A tryptophan on one of the target's helices sits amid the surface this nanobody is modelled against, with charged side chains nearby and both flexible-looking ends of the chain within reach. The target is an ArnR1-like winged helix-turn-helix domain-containing protein from Candidatus Marsarchaeota group 2.

Target sequence: MSVKKKRTKLDLYATILEVVRRFDGGARVTKISYGVGMPVDRLRVFLKELEQFGFLVRTTGESRETLYRVTSRGQRYLKTYWQLVGLLEPIDIHD

Starting nanobody: QVQLVESGGGLVQAEGSLRLSCLVSGDGINYGIIGWYRQAPGKQREFVARIDSFDDTTYADSVRGRFTISKDNSKKTLYLQMGSLQPEDTAVYYCRLKSFGEYWGQGTQVTVSS

Predicted structure:
Amino acid sequence: MSVKKKRTKLDLYATILEVVRRFDGGARVTKISYGVGMPVDRLRVFLKELEQFGFLVRTTGESRETLYRVTSRGQRYLKTYWQLVGLLEPIDIHD
Amino acid sequence: QVQLVESGGGLVQAEGSLRLSCLVSGDGINYGIIGWYRQAPGKQREFVARIDSFDDTTYADSVRGRFTISKDNSKKTLYLQMGSLQPEDTAVYYCRLKSFGEYWGQGTQVTVSS
Repeated sequence: MSVKKKRTKLDLYATILEVVRRFDGGARVTKISYGVGMPVDRLRVFLKELEQFGFLVRTTGESRETLYRVTSRGQRYLKTYWQLVGLLEPIDIHD
Repeated sequence: QVQLVESGGGLVQAEGSLRLSCLVSGDGINYGIIGWYRQAPGKQREFVARIDSFDDTTYADSVRGRFTISKDNSKKTLYLQMGSLQPEDTAVYYCRLKSFGEYWGQGTQVTVSS
């Protein structure tokens, strides 16, 4: 059984990037919304920030739909994020 | 909600080998950091190894070079290949997932006899 922790903005960025990078060819906003568990209107605020950091780009799919893709810079953020989380994992756990 | 189920423990002679598995429900193995901890009787549960979603691995000094962590996302399974086992490796081994929540398995017993 897990204990749910309050997400920081850094955690939300990582969540969004992880969801997006699982979709080869890019992800529609509705797929990201479902995968993250966040309403589209709220999600669009974070998508804009991630684009401004250069972590996401928009592309046009074969059916002219807008798709989000994780950039190499975004992948670097996500890799760094998990490395940091790993360093904060306890070495010993007292029951 | 993610569930983790370990298997593959047992009794093995010193210098032997054993492979542990951890089956992860849903898509949980695709996100975050997943790894192994162990707890010997009367001791704290201690870190053994972990692997992240980019396949970067980290090992406790006590197992480096003897244990190999890996995962197969298509089988939703985390593995720990344990070699050159010593009596000091005797413990209950737990699978742990750290993603957007924290999840533990129930553990599997590994006993290394001299």

All the structures here are computed, and every verdict on binding comes from a prediction, not a measurement. Residues are numbered sequentially along each chain, without an antibody numbering scheme.

That tryptophan is W82. In the starting model, the binder's I33 and F100 rest against it, while CDR2 meets the target's E18, R21 and the helix from Q75 to K79. The binder's framework runs alongside the target's tail, P90 to H94. Each candidate is compared with the baseline, the best design up to that point.

## Candidate 1: position 102

What does E102I do in CDR3?

Result: The candidate scores level with the baseline, which stays. The glutamate has no lasting contact with the target, and isoleucine only grazes the target's K5, so little is lost or gained.

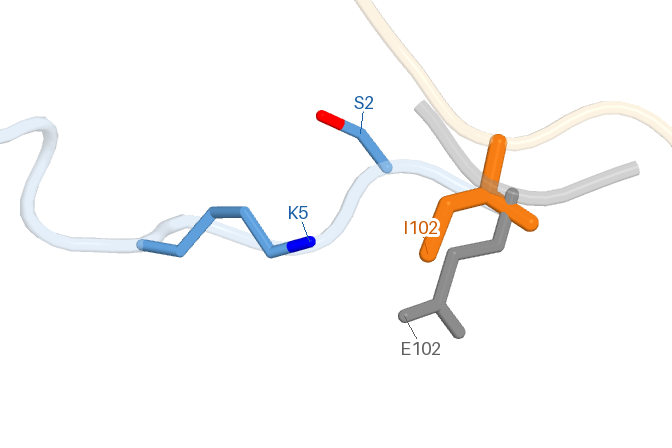
E102I beside the target's S2 and K5, with the old side chain gray, the new one orange and target residues blue. Here and below, any dashes link polar atoms that lie close in one sampled model; the discussion ignores those that don't recur across predictions.

## Candidate 2: position 99

How does S99T, also in CDR3, fare?

Result: Predicted binding is about the same, and serine stays. Both side chains merely brush the target's W82, and threonine's extra methyl group seems to find nothing to do.

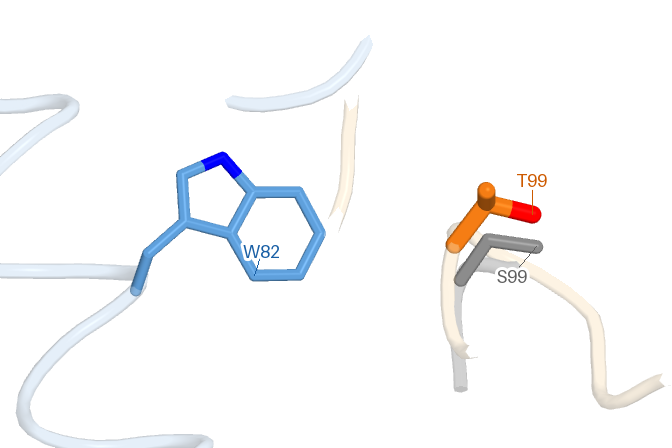
S99T next to the target's W82.

## Candidate 3: position 100

What happens when F100Q puts an amide in place of a CDR3 ring?

Result: The candidate is predicted to bind more weakly and is dropped. Phenylalanine lies against the target's T15 and W82, whereas the glutamine variant cannot be placed reliably. In this setting, the ring's nonpolar contact probably helps seat the loop.

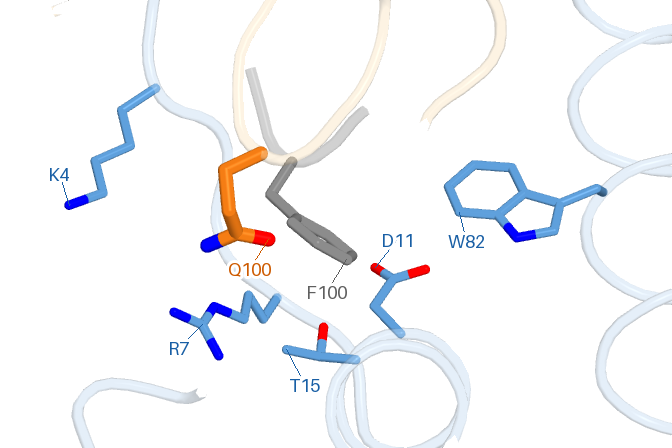
F100Q overlaid on the baseline pose, near the target's R7, T15 and W82.

## Candidate 4: position 32

What is the effect of G32F in CDR1?

Result: It scores far below the baseline and is discarded. Glycine sits just within reach of the target's E18 and W82, and with phenylalanine no convincing complex emerges. The ring may lack room, or the loop may need glycine's backbone freedom.

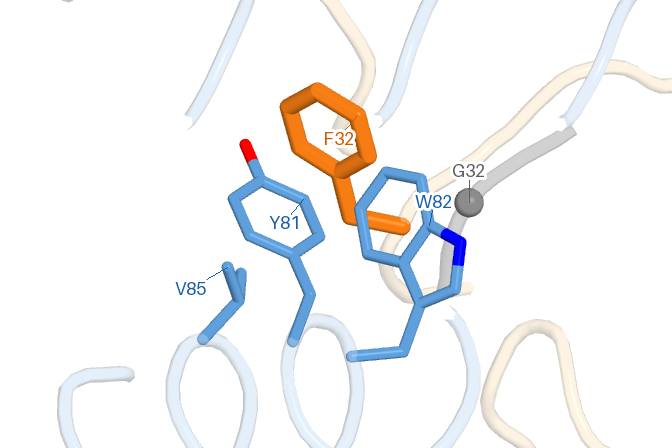
G32F overlaid on the baseline pose, with the target's Y81, W82 and V85.

## Candidate 5: position 33

Does moving a side-chain branch in CDR1, with I33L, matter?

Result: The substitution is predicted to strengthen binding, and L33 enters the baseline. Isoleucine contacts the target's W82 and V85, while leucine keeps only W82, so local packing does not explain the gain.

Elsewhere, the backbones of the binder's G32 and F100 gain hydrogen bonds to the target's E18 and R7. The binder's Y37 switches its hydrogen bond from the target's P90 to E89, and its R45 loses a backbone bond to I93. The binder's E46 also parts from the target's similarly charged D92. Leucine may let the whole interface settle differently.

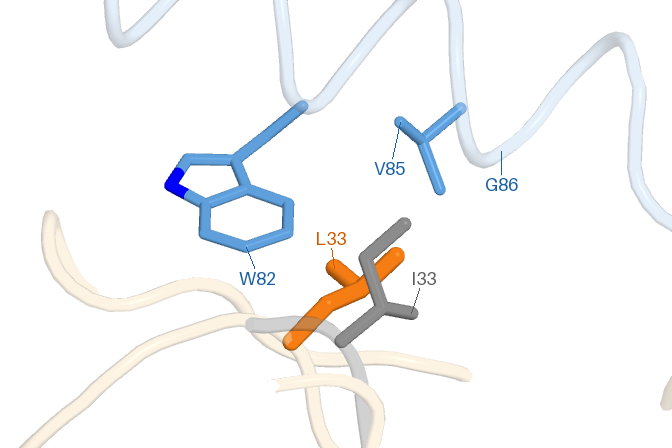
I33L with the target's W82, V85 and G86.

## Candidate 6: positions 53, 54 and 99

How do S53H and F54R in CDR2 combine with S99G in CDR3?

Result: The trio underperforms badly in silico and is set aside. In the baseline, S53 hydrogen-bonds to the target's E18 and R21, F54 nestles among its R21, Q75, L78 and K79, and S99 skims its R7. The variant has no dependable pose. An arginine between the target's positive R21 and K79 looks unfavorable, but no substitution can be blamed individually.

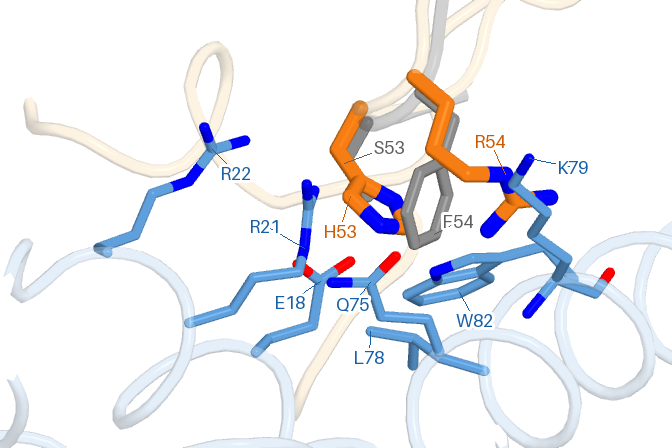
S53H and F54R overlaid on the baseline pose, near the target's E18, R21, L78 and K79.

## Candidate 7: position 54

What about F54I alone in CDR2?

Result: This candidate is expected to be a much weaker binder, so F54 stays. The ring spans the target's R21, Q75, L78 and K79, and the isoleucine variant finds no clear placement. Hydrophobicity alone seems insufficient: a broad, flat ring probably covers leucine and the long stems of arginine and lysine better.

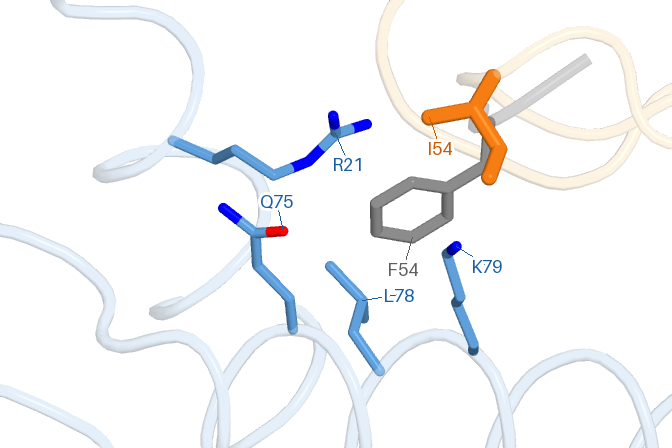
F54I overlaid on the baseline pose, among the target's R21, Q75, L78 and K79.

## Candidate 8: position 50

How does R50T, at the start of CDR2, compare?

Result: It scores below the baseline and is not kept. Arginine reaches the target's G86, while threonine makes no persistent contact, presumably because it is too short. The hydrogen bond from the binder's F100 backbone to the target's R7 also disappears.

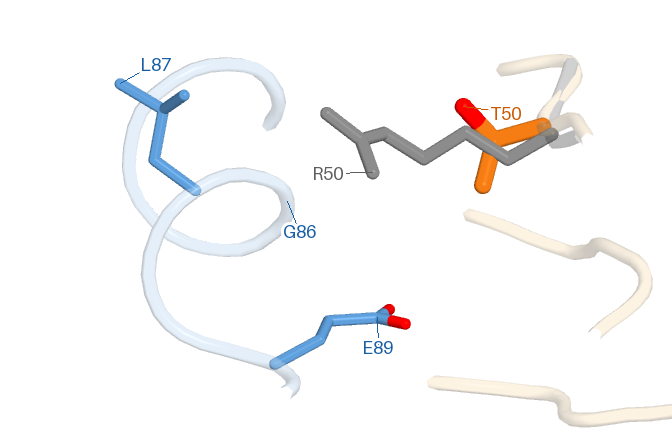
R50T with the target's G86, L87 and E89.

## Candidate 9: position 100

What does a larger ring, F100W, do in CDR3?

Result: Predicted binding hardly moves, and the baseline stands. Both rings contact the target's T15. Tryptophan leans against the target's R7 where phenylalanine's backbone makes a hydrogen bond to it, apparently an even trade.

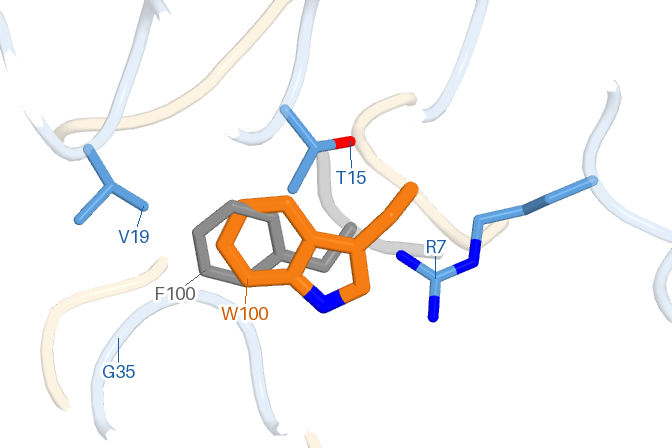
F100W near the target's R7, T15 and V19.

## Candidate 10: position 98

What follows when K98T removes a positive charge from CDR3?

Result: The candidate is predicted to bind more tightly and becomes the baseline. Lysine lies against the target's V85. Threonine keeps that contact, adds W82 and hydrogen-bonds to E89, although the binder's G32 and F100 lose their backbone bonds to the target's E18 and R7. With both a methyl and a hydroxyl, threonine seems suited to a spot where nonpolar surface meets an acid.

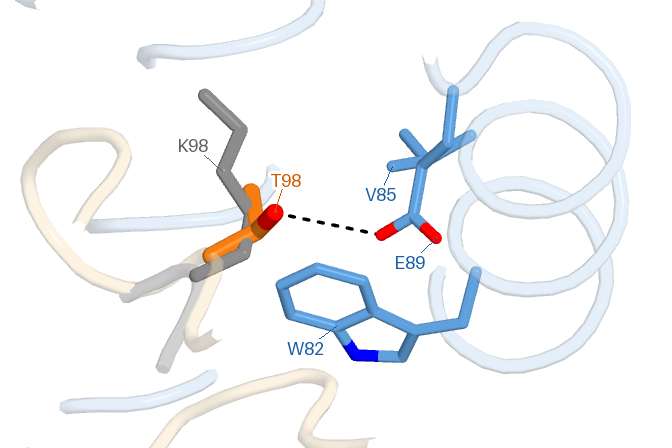
K98T among the target's W82, V85 and E89.

## Candidate 11: position 52

How does D52Y play out in CDR2?

Result: It is predicted to weaken binding, so aspartate stays. Aspartate touches the target's W82, and tyrosine extends that contact to Q83 and G86. The binder's D27 also gains a salt bridge to the target's R22. However, the binder's L33 loses W82 and its Y31 loses the target's V19, which suggests that the bulky ring displaces useful CDR1 packing.

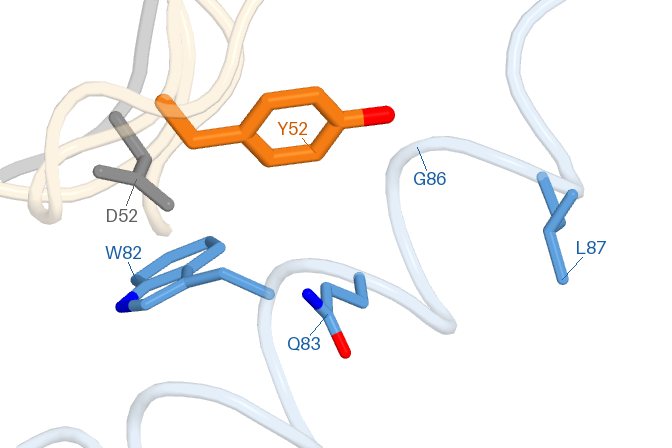
D52Y beside the target's W82, Q83, G86 and L87.

## Candidate 12: position 27

Does D27W in CDR1 change the picture?

Result: The candidate scores about even with the baseline and is not adopted. Aspartate makes only glancing contact with the target's R22, and tryptophan holds on to nothing. Contacts shuffle elsewhere with no net effect, consistent with a position at the edge of the interface.

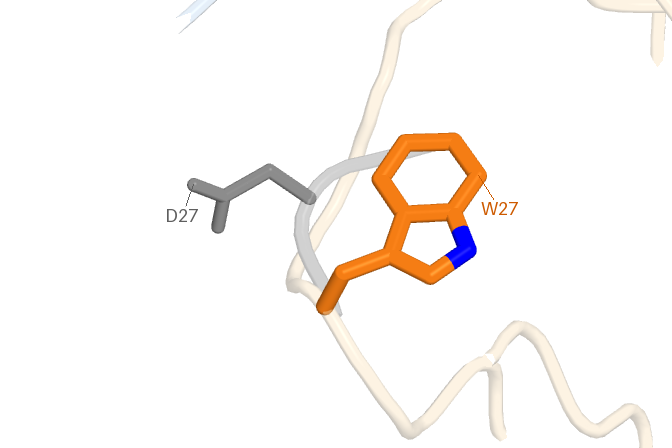
D27W, with the old binder overlaid on the new pose and no target residue near enough to draw.

## Candidate 13: positions 53, 100 and 102

What happens with S53T in CDR2, together with F100Q and E102I in CDR3?

Result: The combination outperforms the baseline in silico, and all three substitutions carry forward. T53 keeps serine's hydrogen bonds to the target's E18, R21 and W82 while adding close packing against E18 and W82.

Q100 gives up phenylalanine's contact with the target's T15, but engages R7 and pairs backbone to backbone with K5. I102 trades glutamate's salt bridge to the target's K5 for a backbone bond with V3. CDR3 thus lies along the target's N-terminal segment like a neighboring strand.

On the starting design, F100Q alone scores lower and E102I is neutral, so context evidently matters. No single substitution can take the credit.

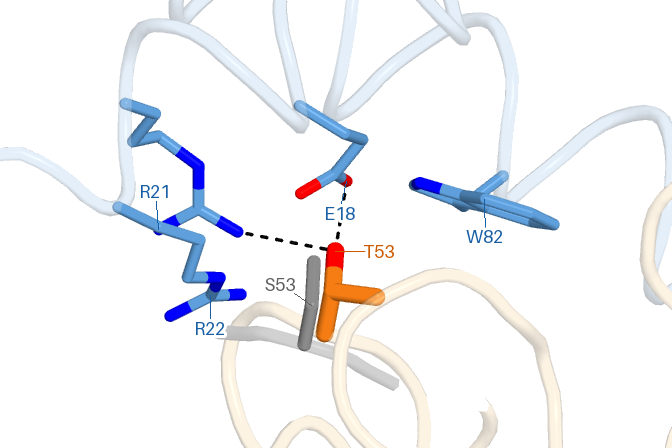
S53T with the target's E18, R21, R22 and W82.

## Candidate 14: position 98

What does an acid, T98E, do in CDR3?

Result: The candidate is predicted to bind far more weakly and is dropped. Threonine hydrogen-bonds to the target's E89. Glutamate forms a salt bridge with the target's K5 and touches V85, but puts its negative charge beside E89. The binder's L33 also loses contact with E89, and its T53 packs less against W82. Repulsion and the lost hydrogen bond probably outweigh the new salt bridge.

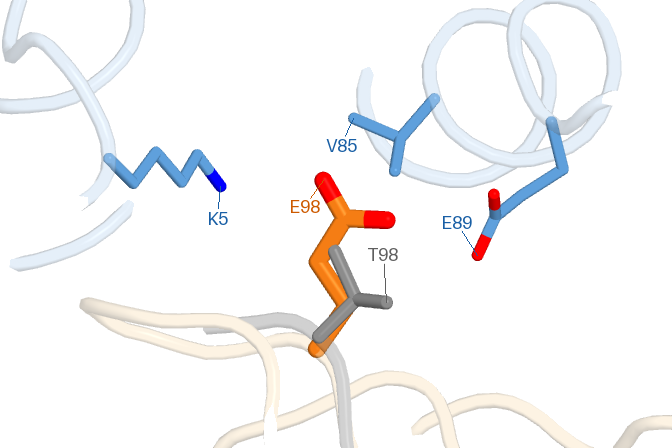
T98E near the target's K5, V85 and E89.

## Candidate 15: positions 99, 100 and 102

How does CDR3 respond to S99G, Q100W and I102Q together?

Result: This version is expected to be a weaker binder, and the baseline holds. Position 99 stays marginal, brushing the target's W82 instead of K5. W100 contacts and hydrogen-bonds to the target's T15, but glutamine's links to K5 and R7 are gone, and Q102 lacks isoleucine's bond to V3. Losing the strand-like pairing is a plausible cause, though the substitutions cannot be separated.

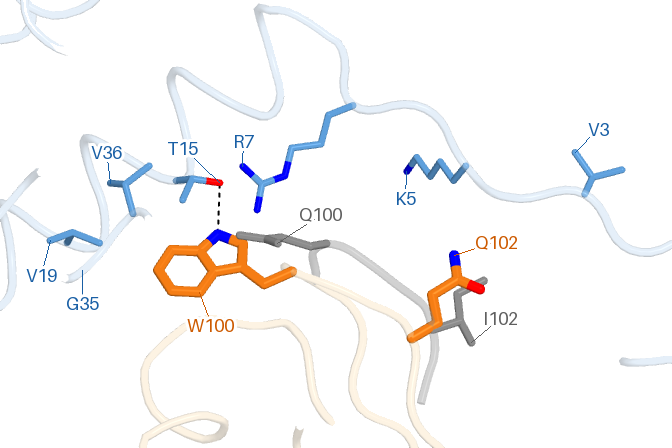
Q100W and I102Q with the target's V3, K5, R7 and T15.

## Candidate 16: positions 31, 52 and 54

What comes of Y31L in CDR1, plus D52E and F54G in CDR2?

Result: The set scores far below the baseline and is discarded. Y31 covers the target's E18, V19 and R22, D52 meets its W82, and F54 spans its R21, L78, K79 and W82. The variant yields no trustworthy arrangement. Removing both rings likely costs much of the packing, in line with F54I, but each substitution's share is unknown.

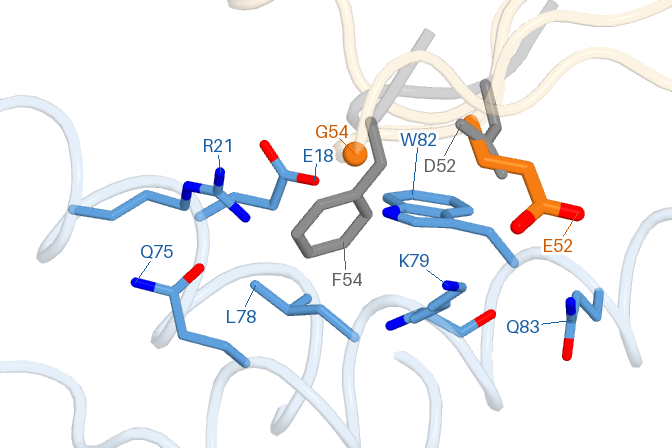
D52E and F54G overlaid on the baseline pose, near the target's R21, L78, K79 and W82.

## Candidate 17: position 102

What does I102G do on its own in CDR3?

Result: It is predicted to weaken binding sharply, so I102 stays. The backbone bond to the target's V3 vanishes, as does the one between the binder's Q100 and the target's K5. Glycine has the backbone atoms to make such bonds, so the likely issue is shape. Isoleucine favors an extended strand, whereas glycine leaves the loop floppy.

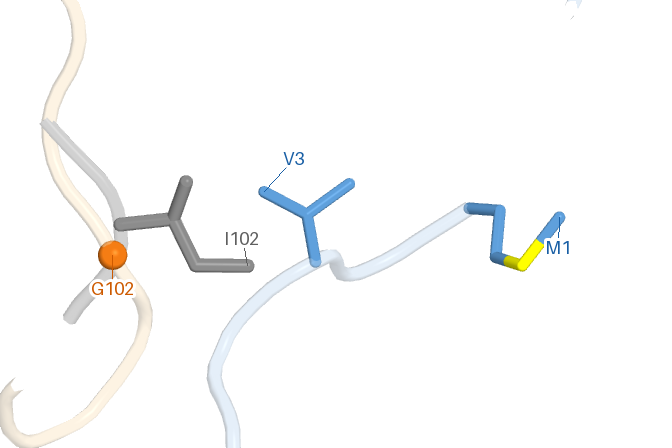
I102G beside the target's M1 and V3.

## Candidate 18: position 32

How does G32L fare in CDR1?

Result: The candidate underperforms by a wide margin in silico, and glycine remains. Glycine just reaches the target's W82, and the leucine variant cannot be positioned with confidence. As with phenylalanine, crowding or lost backbone freedom could be responsible.

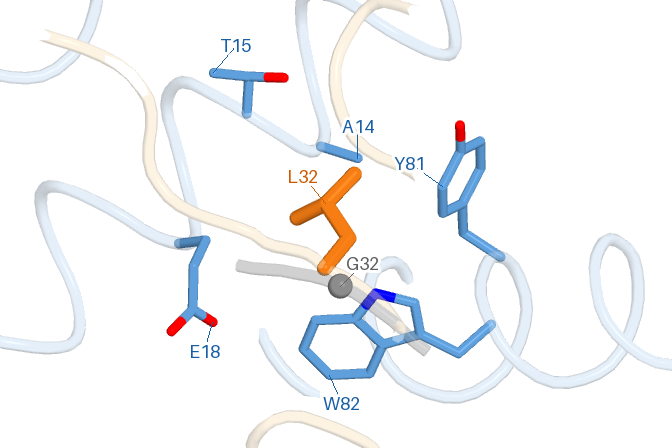
G32L overlaid on the baseline pose, near the target's T15, E18, Y81 and W82.

## What this target favors

The best design is candidate 13, carrying I33L, S53T, K98T, F100Q and E102I. It scores far above the starting nanobody, although its modelled interface is only moderately confident.

Final nanobody: QVQLVESGGGLVQAEGSLRLSCLVSGDGINYGLIGWYRQAPGKQREFVARIDTFDDTTYADSVRGRFTISKDNSKKTLYLQMGSLQPEDTAVYYCRLTSQGIYWGQGTQVTVSS

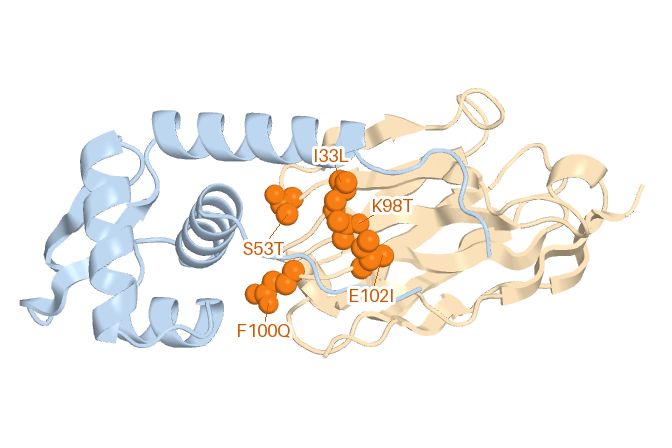
The final complex, with the target pale blue, the binder pale orange and side chains that differ from the start shown as orange spheres.

The predictions favor a close fit around the target's W82, with the binder's L33, D52, T53 and F54 gathered against it. They favor phenylalanine at binder position 54, a small hydroxyl side chain at 53 for the target's E18 and R21, and a long arginine at 50 to reach G86. The binder's Y31 adds aromatic cover over the target's V19 and R22, though it is never tested alone.

Beside the target's E89, neutral threonine at binder position 98 is preferred to either charge tried, with the binder's R96 supplying a salt bridge. Both ends of the target offer backbone pairing: V3 and K5 with the binder's I102 and Q100, and I91 and I93 with its framework residues F47 and R45.

The predictions argue against bulk at binder positions 32 and 52, losing the ring at 54, shortening 50, an acid at 98, and glycine at 102 once CDR3 pairs with the target's N-terminal segment.